User: The target is small ribosomal subunit protein bS6 from Rubritalea, possibly just one domain of it: MSRKYEGLVVLDTKGKEGSVDEFVSEVGKVLEANGATLDEVKQLGRKEFAYNARQIEGGVYVNYFFNASPEAVAEIKTALDLVKGIYMHQYRRIG

The starting binder is a nanobody: QVQLQESGGGLVQAGGSLRLSCAASGHTSSILAVGWFRQAPGKEREFVGAIYWSDGSTSYADSVKDRFTISRDNAKNTVYLEMNNLKPEDTAVYYCAALAPILSPRQPGLLKVYWGQGTQVTVSS

Predicted starting complex, target first:
């Protein structure tokens, strides 16, 4: 059964601001190729990760709102594990 | 399309080593990454590590970091998982998976996951 999901994806975009939109689109295509029907994509902006002095490293936070079966979400997780440049990704059912 | 076949699994004593192979065939020139996953009985499948075609870099799950090494042999279209200092908790079916575009002249660039059939690794204590 198809359900609504929110996927939070954090992208490593070092050095290329123009490539952010391209990377966001690439991830969206991966979701669709693996069983998602996208409803909305919201770029939440760049955020810093660290609160200590060792290293501050940021990423671009993107919300993907989509419909998929639970089985498709498992495949999407695998696909994004294989995409270079994703710091983290996590999924929450919202419908 | 891409086909994957794992080999090299077996029974090994704790502290031992084993090398798994993932042989790729089909449209292998378009592969973007190959990764290793494992599934123990009663547990969800988990990421082990991957090698990326763009720069040859690798990544690993924390639980296997410093014990496992991923490499590839481009001439043989084969990715290896070298497992050292094996522990009983490493017992699982190991799968390789590839991220590659589907073969479609009308819809180029759609990325899908292609799976192998799995190979059993059993680590006795």

Where does it sit?

Advisor: It lies against the target's helical stretches around Ala33 and from Glu75 to Leu82, plus the loop residues Val83 and Lys84. Numbering runs sequentially along each chain, without an antibody scheme. All structures and binding outcomes here are computed, not measured. Each candidate mutates the binder's parent sequence, meaning the best design so far.

User: Val34, in CDR1, grazes target Leu82. Does mutating valine 34 to tryptophan outperform the parent sequence?

Advisor: No, it is predicted to underperform. Tryptophan still only grazes Leu82, so its bulk may strain the nanobody without adding contact.

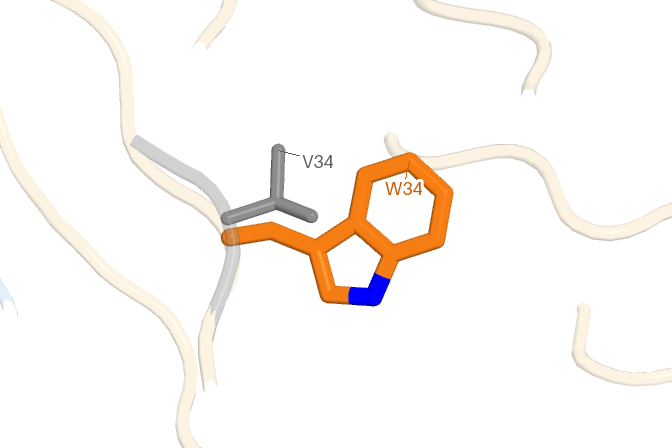
Valine 34 to tryptophan, with no target residue close enough to draw; close-ups show old side chains gray, new ones orange and target residues blue. The close-ups each come from a single predicted structure, whose polar contacts are dashed; the description keeps to bonds found in a majority of the models.

User: Ser57, in CDR2, hydrogen-bonds to target Lys84, and Lys112, in CDR3, brushes target Asn34. Which way does binding move with serine 57 to tryptophan plus lysine 112 to asparagine?

Advisor: Downward, in the prediction. Trp57 rests against Lys84 without the hydrogen bond, Asn112 has no consistent contact, and binder Leu111 loses its backbone hydrogen bond to target Asn34. Either mutation could be responsible.

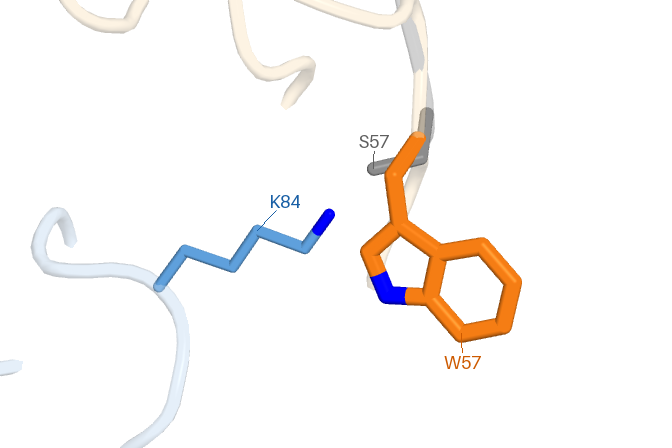
Serine 57 to tryptophan, with target Lys84.

User: Ser54, in CDR2, lightly touches target Lys84. What does serine 54 to glycine do to complex formation?

Advisor: It is predicted to leave it about the same. The light contact disappears, so it probably contributes little.

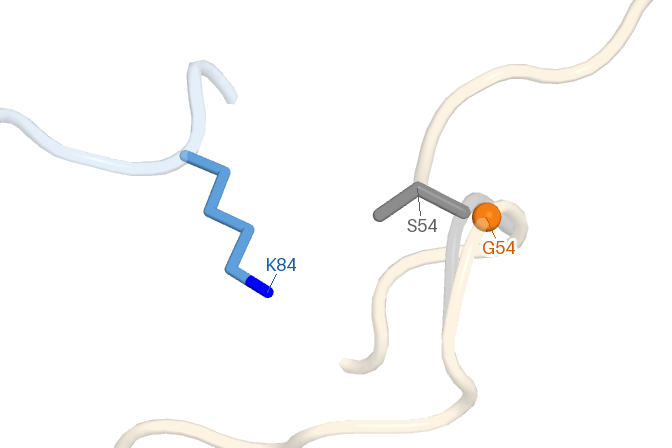
Serine 54 to glycine, with target Lys84.

User: Tyr52, in CDR2, leans on target Leu82 and Lys84; Leu99, in CDR3, nestles against target Ala79, Leu82 and Val83. How would tyrosine 52 to isoleucine plus leucine 99 to serine change the interaction?

Advisor: It would be expected to weaken it. Ile52 keeps only Lys84, Ser99 keeps only Leu82, and the backbone bond from binder Leu111 to target Asn34 goes. The smaller side chains probably leave the hydrophobic patch less covered, though their effects can't be separated.

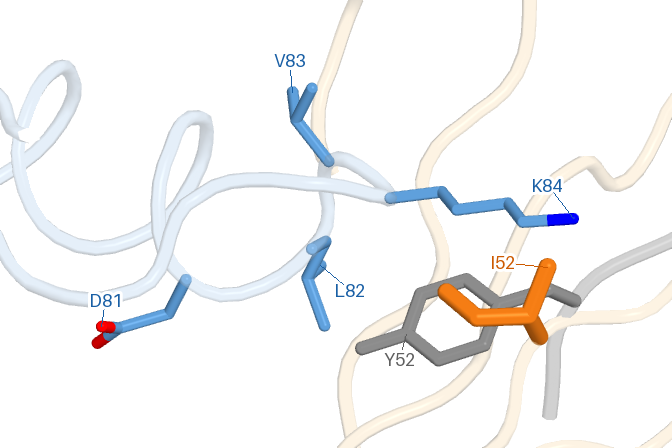
Tyrosine 52 to isoleucine, with target Asp81, Leu82, Val83 and Lys84.

User: Gly35, in CDR1, just reaches target Leu82. Does glycine 35 to methionine beat the parent sequence?

Advisor: No, it is predicted to do far worse, and no reliable binding arrangement emerges. There is probably no room for a long side chain so near Leu82.

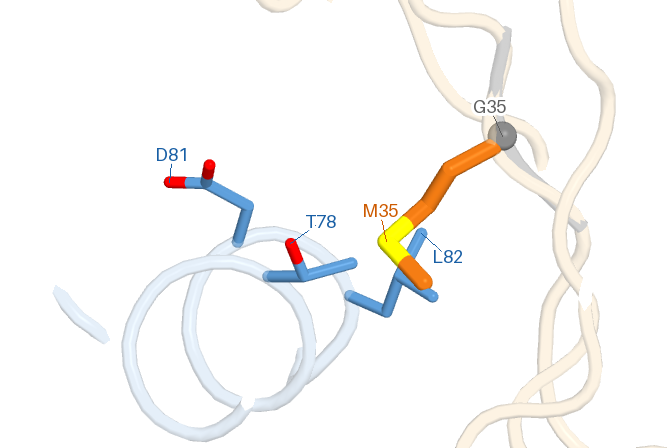
Glycine 35 to methionine, laid onto the parent's pose, with target Thr78, Asp81 and Leu82.

User: Leu110, in CDR3, rests on target Ala33. In which direction does leucine 110 to tyrosine shift binding?

Advisor: Upward: predicted binding improves, and this becomes the parent sequence. Tyr110 lies across target Lys29, Glu32 and Ala33 and hydrogen-bonds to Glu32, while binder Val113 gains a backbone hydrogen bond to target Asn34. Covering more of this helix plausibly anchors CDR3.

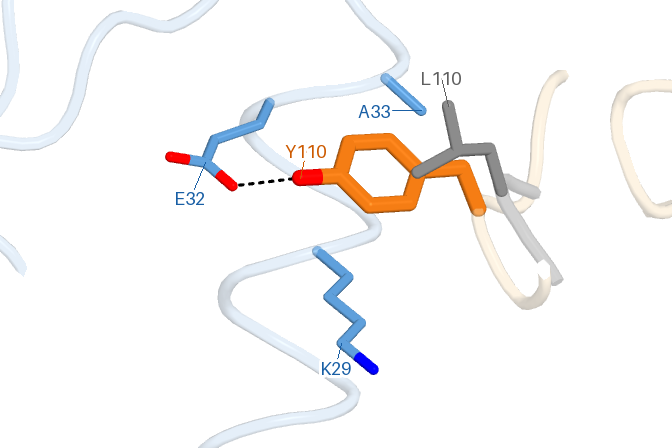
Leucine 110 to tyrosine, with target Lys29, Glu32 and Ala33.

User: Ser57 still hydrogen-bonds to target Lys84. What is the outcome of serine 57 to phenylalanine?

Advisor: Complex formation is predicted to be essentially unaffected, so serine stays. The ring lies against Lys84, perhaps offsetting the lost bond by touching the lysine's hydrocarbon stem.

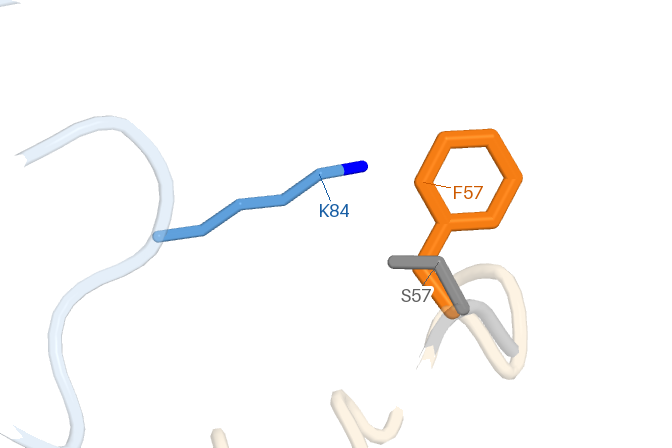
Serine 57 to phenylalanine, with target Lys84.

User: Ala100, in CDR3, has no consistent target contact. How would alanine 100 to glycine change the interaction?

Advisor: It would strengthen it, by the prediction, and glycine is carried forward. It makes no consistent contact either, so contacts don't explain the gain. Extra backbone freedom might help the loop settle.

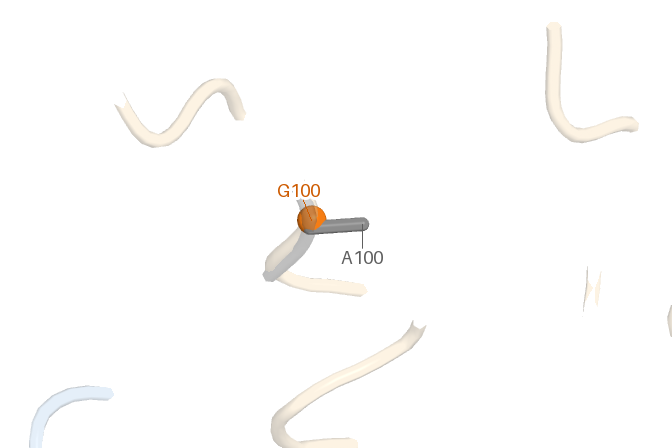
Alanine 100 to glycine, with no target residue close enough to draw.

User: Leu99 touches target Ala79, Leu82 and Val83, and Tyr110 spans target Lys29, Glu32 and Ala33. Does leucine 99 to tyrosine plus tyrosine 110 to phenylalanine outperform the parent sequence?

Advisor: No, it underperforms by a wide margin in the prediction. Tyr99 loses Ala79, and Phe110 has no stable contact. Binder Val113 picks up target Leu82 but loses its bond to Asn34, while binder Ile102 and Leu111 leave target Ala33 and Val30. CDR3 seems to shift, and either mutation could be the cause.

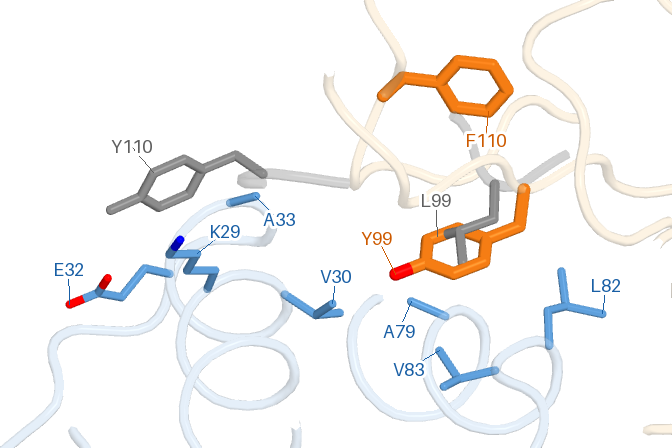
Leucine 99 to tyrosine and tyrosine 110 to phenylalanine, with target Lys29, Val30, Glu32, Ala33, Ala79, Leu82 and Val83.

User: Ser54 skims target Lys84. Which way does serine 54 to alanine move binding?

Advisor: No real change is predicted. Like glycine, alanine drops the contact, again suggesting that the hydroxyl is dispensable.

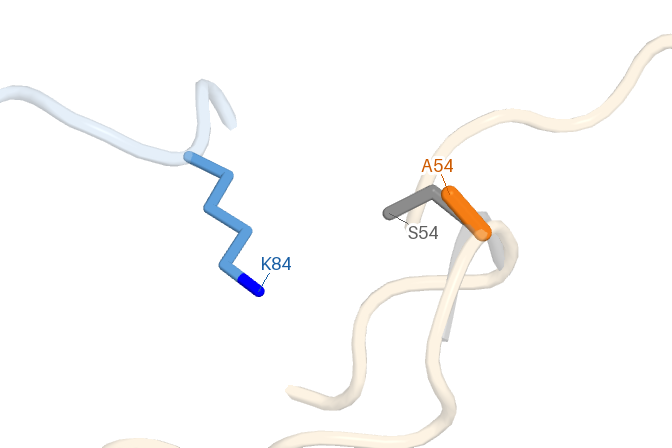
Serine 54 to alanine, with target Lys84.

User: Tyr110 touches target Lys29 and Ala33 and bonds to Glu32. What does tyrosine 110 to arginine do to complex formation?

Advisor: It is predicted to be strongly disfavoured. Arginine keeps only Ala33 and forms no salt bridge with Glu32. Binder Leu99, Ile102 and Val113 also lose their respective links to target Ala79, Ala33 and Asn34. A positive charge may sit poorly beside Lys29, unsettling the loop.

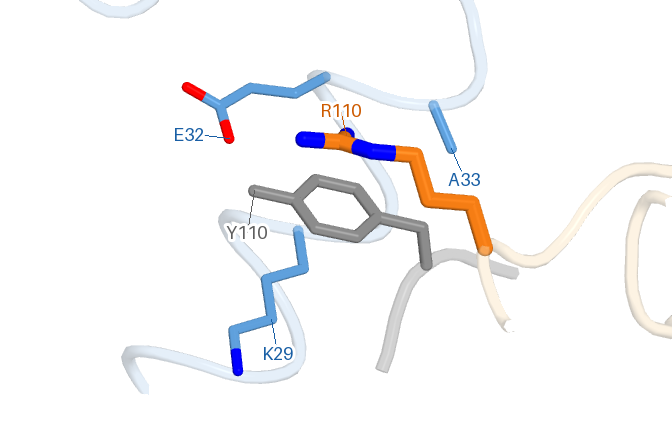
Tyrosine 110 to arginine, with target Lys29, Glu32 and Ala33.

User: Tyr110 has those same contacts, and Val113, in CDR3, touches target Glu75, Thr78 and Ala79 while its backbone bonds to Asn34. How would tyrosine 110 to alanine plus valine 113 to leucine change the interaction?

Advisor: It would be expected to weaken it greatly. Ala110 only grazes target Ala33, Leu113 loses Ala79 but keeps the rest, and binder Leu99 leaves target Val83. Alanine is probably too short to span the helix, though leucine may also fit poorly.

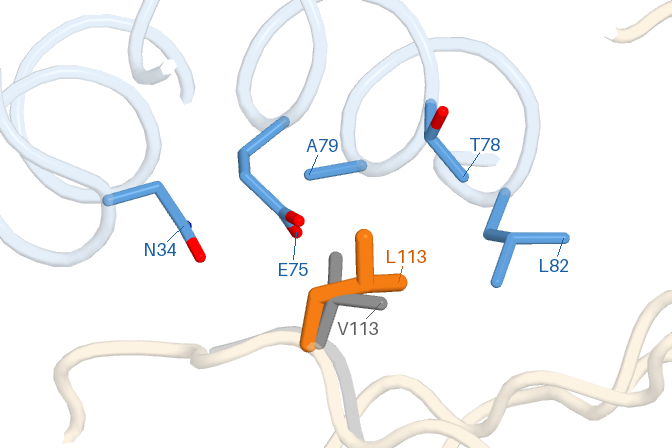
Valine 113 to leucine, with target Asn34, Glu75, Thr78, Ala79 and Leu82.

User: Leu99 sits against target Ala79, Leu82 and Val83; Leu111, in CDR3, touches target Val30 and bonds to Asn34 through its backbone. Does leucine 99 to tryptophan plus leucine 111 to phenylalanine beat the parent sequence?

Advisor: No, its predicted binding is much poorer. Trp99 trades Ala79 for Val30, and Phe111 merely brushes target Ala33. Binder Val113 gains Leu82, but both backbone bonds to Asn34 vanish. Binder Ala33 leaves target Leu82, and binder Ile102 leaves target Ala33. The two bulky rings together may crowd CDR3 out of place.

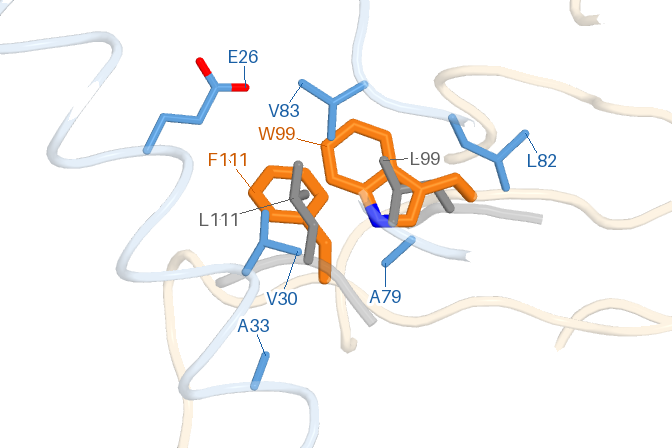
Leucine 99 to tryptophan and leucine 111 to phenylalanine, with target Glu26, Val30, Ala33, Ala79, Leu82 and Val83.

User: Lys112 lightly touches target Ala33 and Asn34. In which direction does lysine 112 to tyrosine shift binding?

Advisor: Sharply downward in the prediction, with no dependable arrangement of the complex. Lysine's slight contacts don't explain that. The ring might disturb the backbone between binder residues 111 and 113, which both bond to target Asn34.

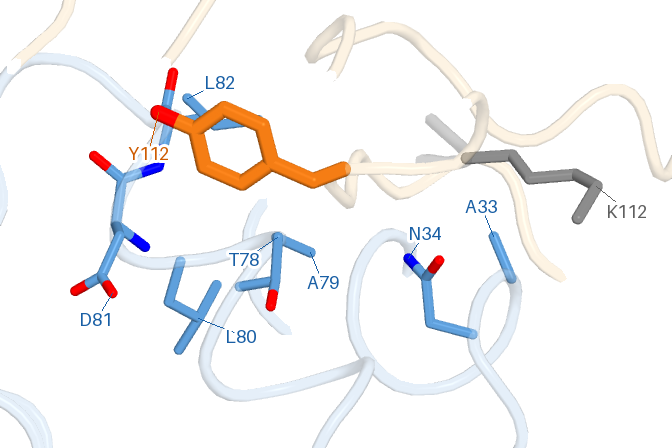
Lysine 112 to tyrosine, laid onto the parent's pose, with target Ala33, Asn34 and Thr78 through Leu82.

User: Ala50, in CDR2, grazes target Leu82, and Leu111 contacts target Val30 and Asn34. What is the outcome of alanine 50 to valine plus leucine 111 to tyrosine?

Advisor: Complex formation is predicted to be favoured, and both mutations join the parent sequence. Val50 presses against Leu82, and binder Tyr52 gains target Val83. Tyr111 gives up Val30 but keeps the backbone bond to Asn34. A snugger fit around Leu82 may help, but neither mutation can be credited alone.

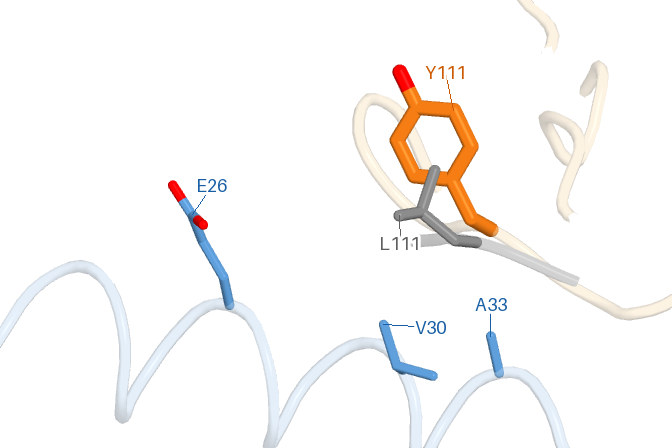
Leucine 111 to tyrosine, with target Glu26, Val30 and Ala33.

User: Tyr110 rests on target Lys29 and Ala33 and hydrogen-bonds to Glu32. How would tyrosine 110 to methionine change the interaction?

Advisor: It likely wouldn't change it, going by the prediction, so tyrosine stays. Methionine lies along the same residues without the hydrogen bond, suggesting that uncharged coverage of the helix matters more than the hydroxyl.

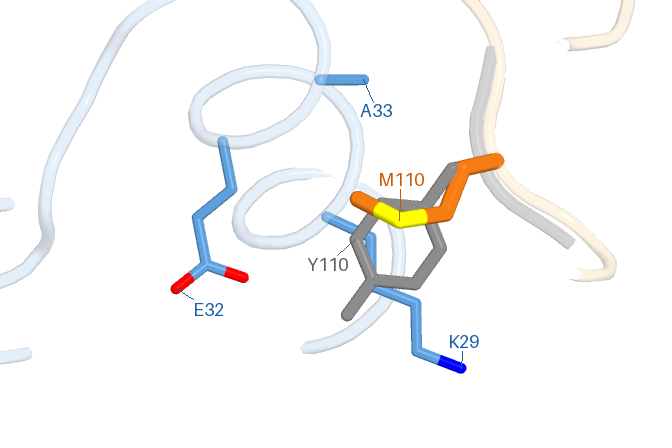
Tyrosine 110 to methionine, with target Lys29, Glu32 and Ala33.

User: Which design is best overall?

Advisor: The one carrying Val50, Gly100, Tyr110 and Tyr111, which has a confidently modelled interface and is predicted to bind far better than the start: QVQLQESGGGLVQAGGSLRLSCAASGHTSSILAVGWFRQAPGKEREFVGVIYWSDGSTSYADSVKDRFTISRDNAKNTVYLEMNNLKPEDTAVYYCAALGPILSPRQPGYYKVYWGQGTQVTVSS

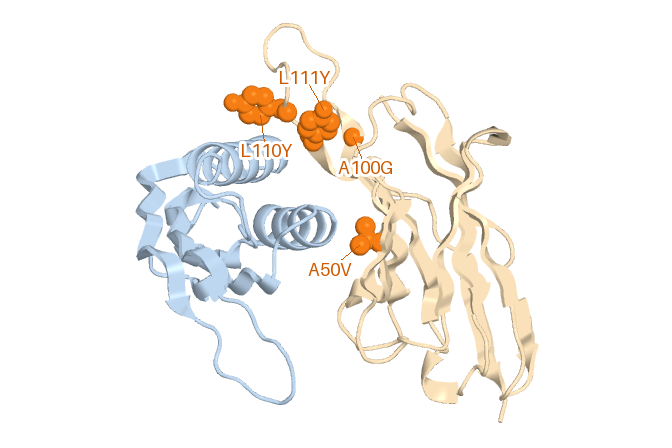
The whole final complex, target pale blue and binder pale orange, with side chains that differ from the start as orange spheres.

User: What does this target want from a binder?

Advisor: The predictions favour close hydrophobic cover of target Leu82, supplied by binder Ala33, Phe37, Val50 and Leu99. Around it, binder Phe47 meets target Asp81, and Trp115 rests on target Thr78 and hydrogen-bonds to Glu75. Target Lys84 is held by binder Tyr52, a salt bridge from Asp55 and a replaceable hydrogen bond from Ser57.

On the other helix, they favour tyrosine or methionine at binder position 110, with the backbones of 111 and 113 bonded to target Asn34. Glycine suits binder position 100, and 54 tolerates small substitutes.

They disfavour binder Trp34, Met35, Arg110 and Tyr112. Leu99 is best kept, although its replacements all come paired with other mutations.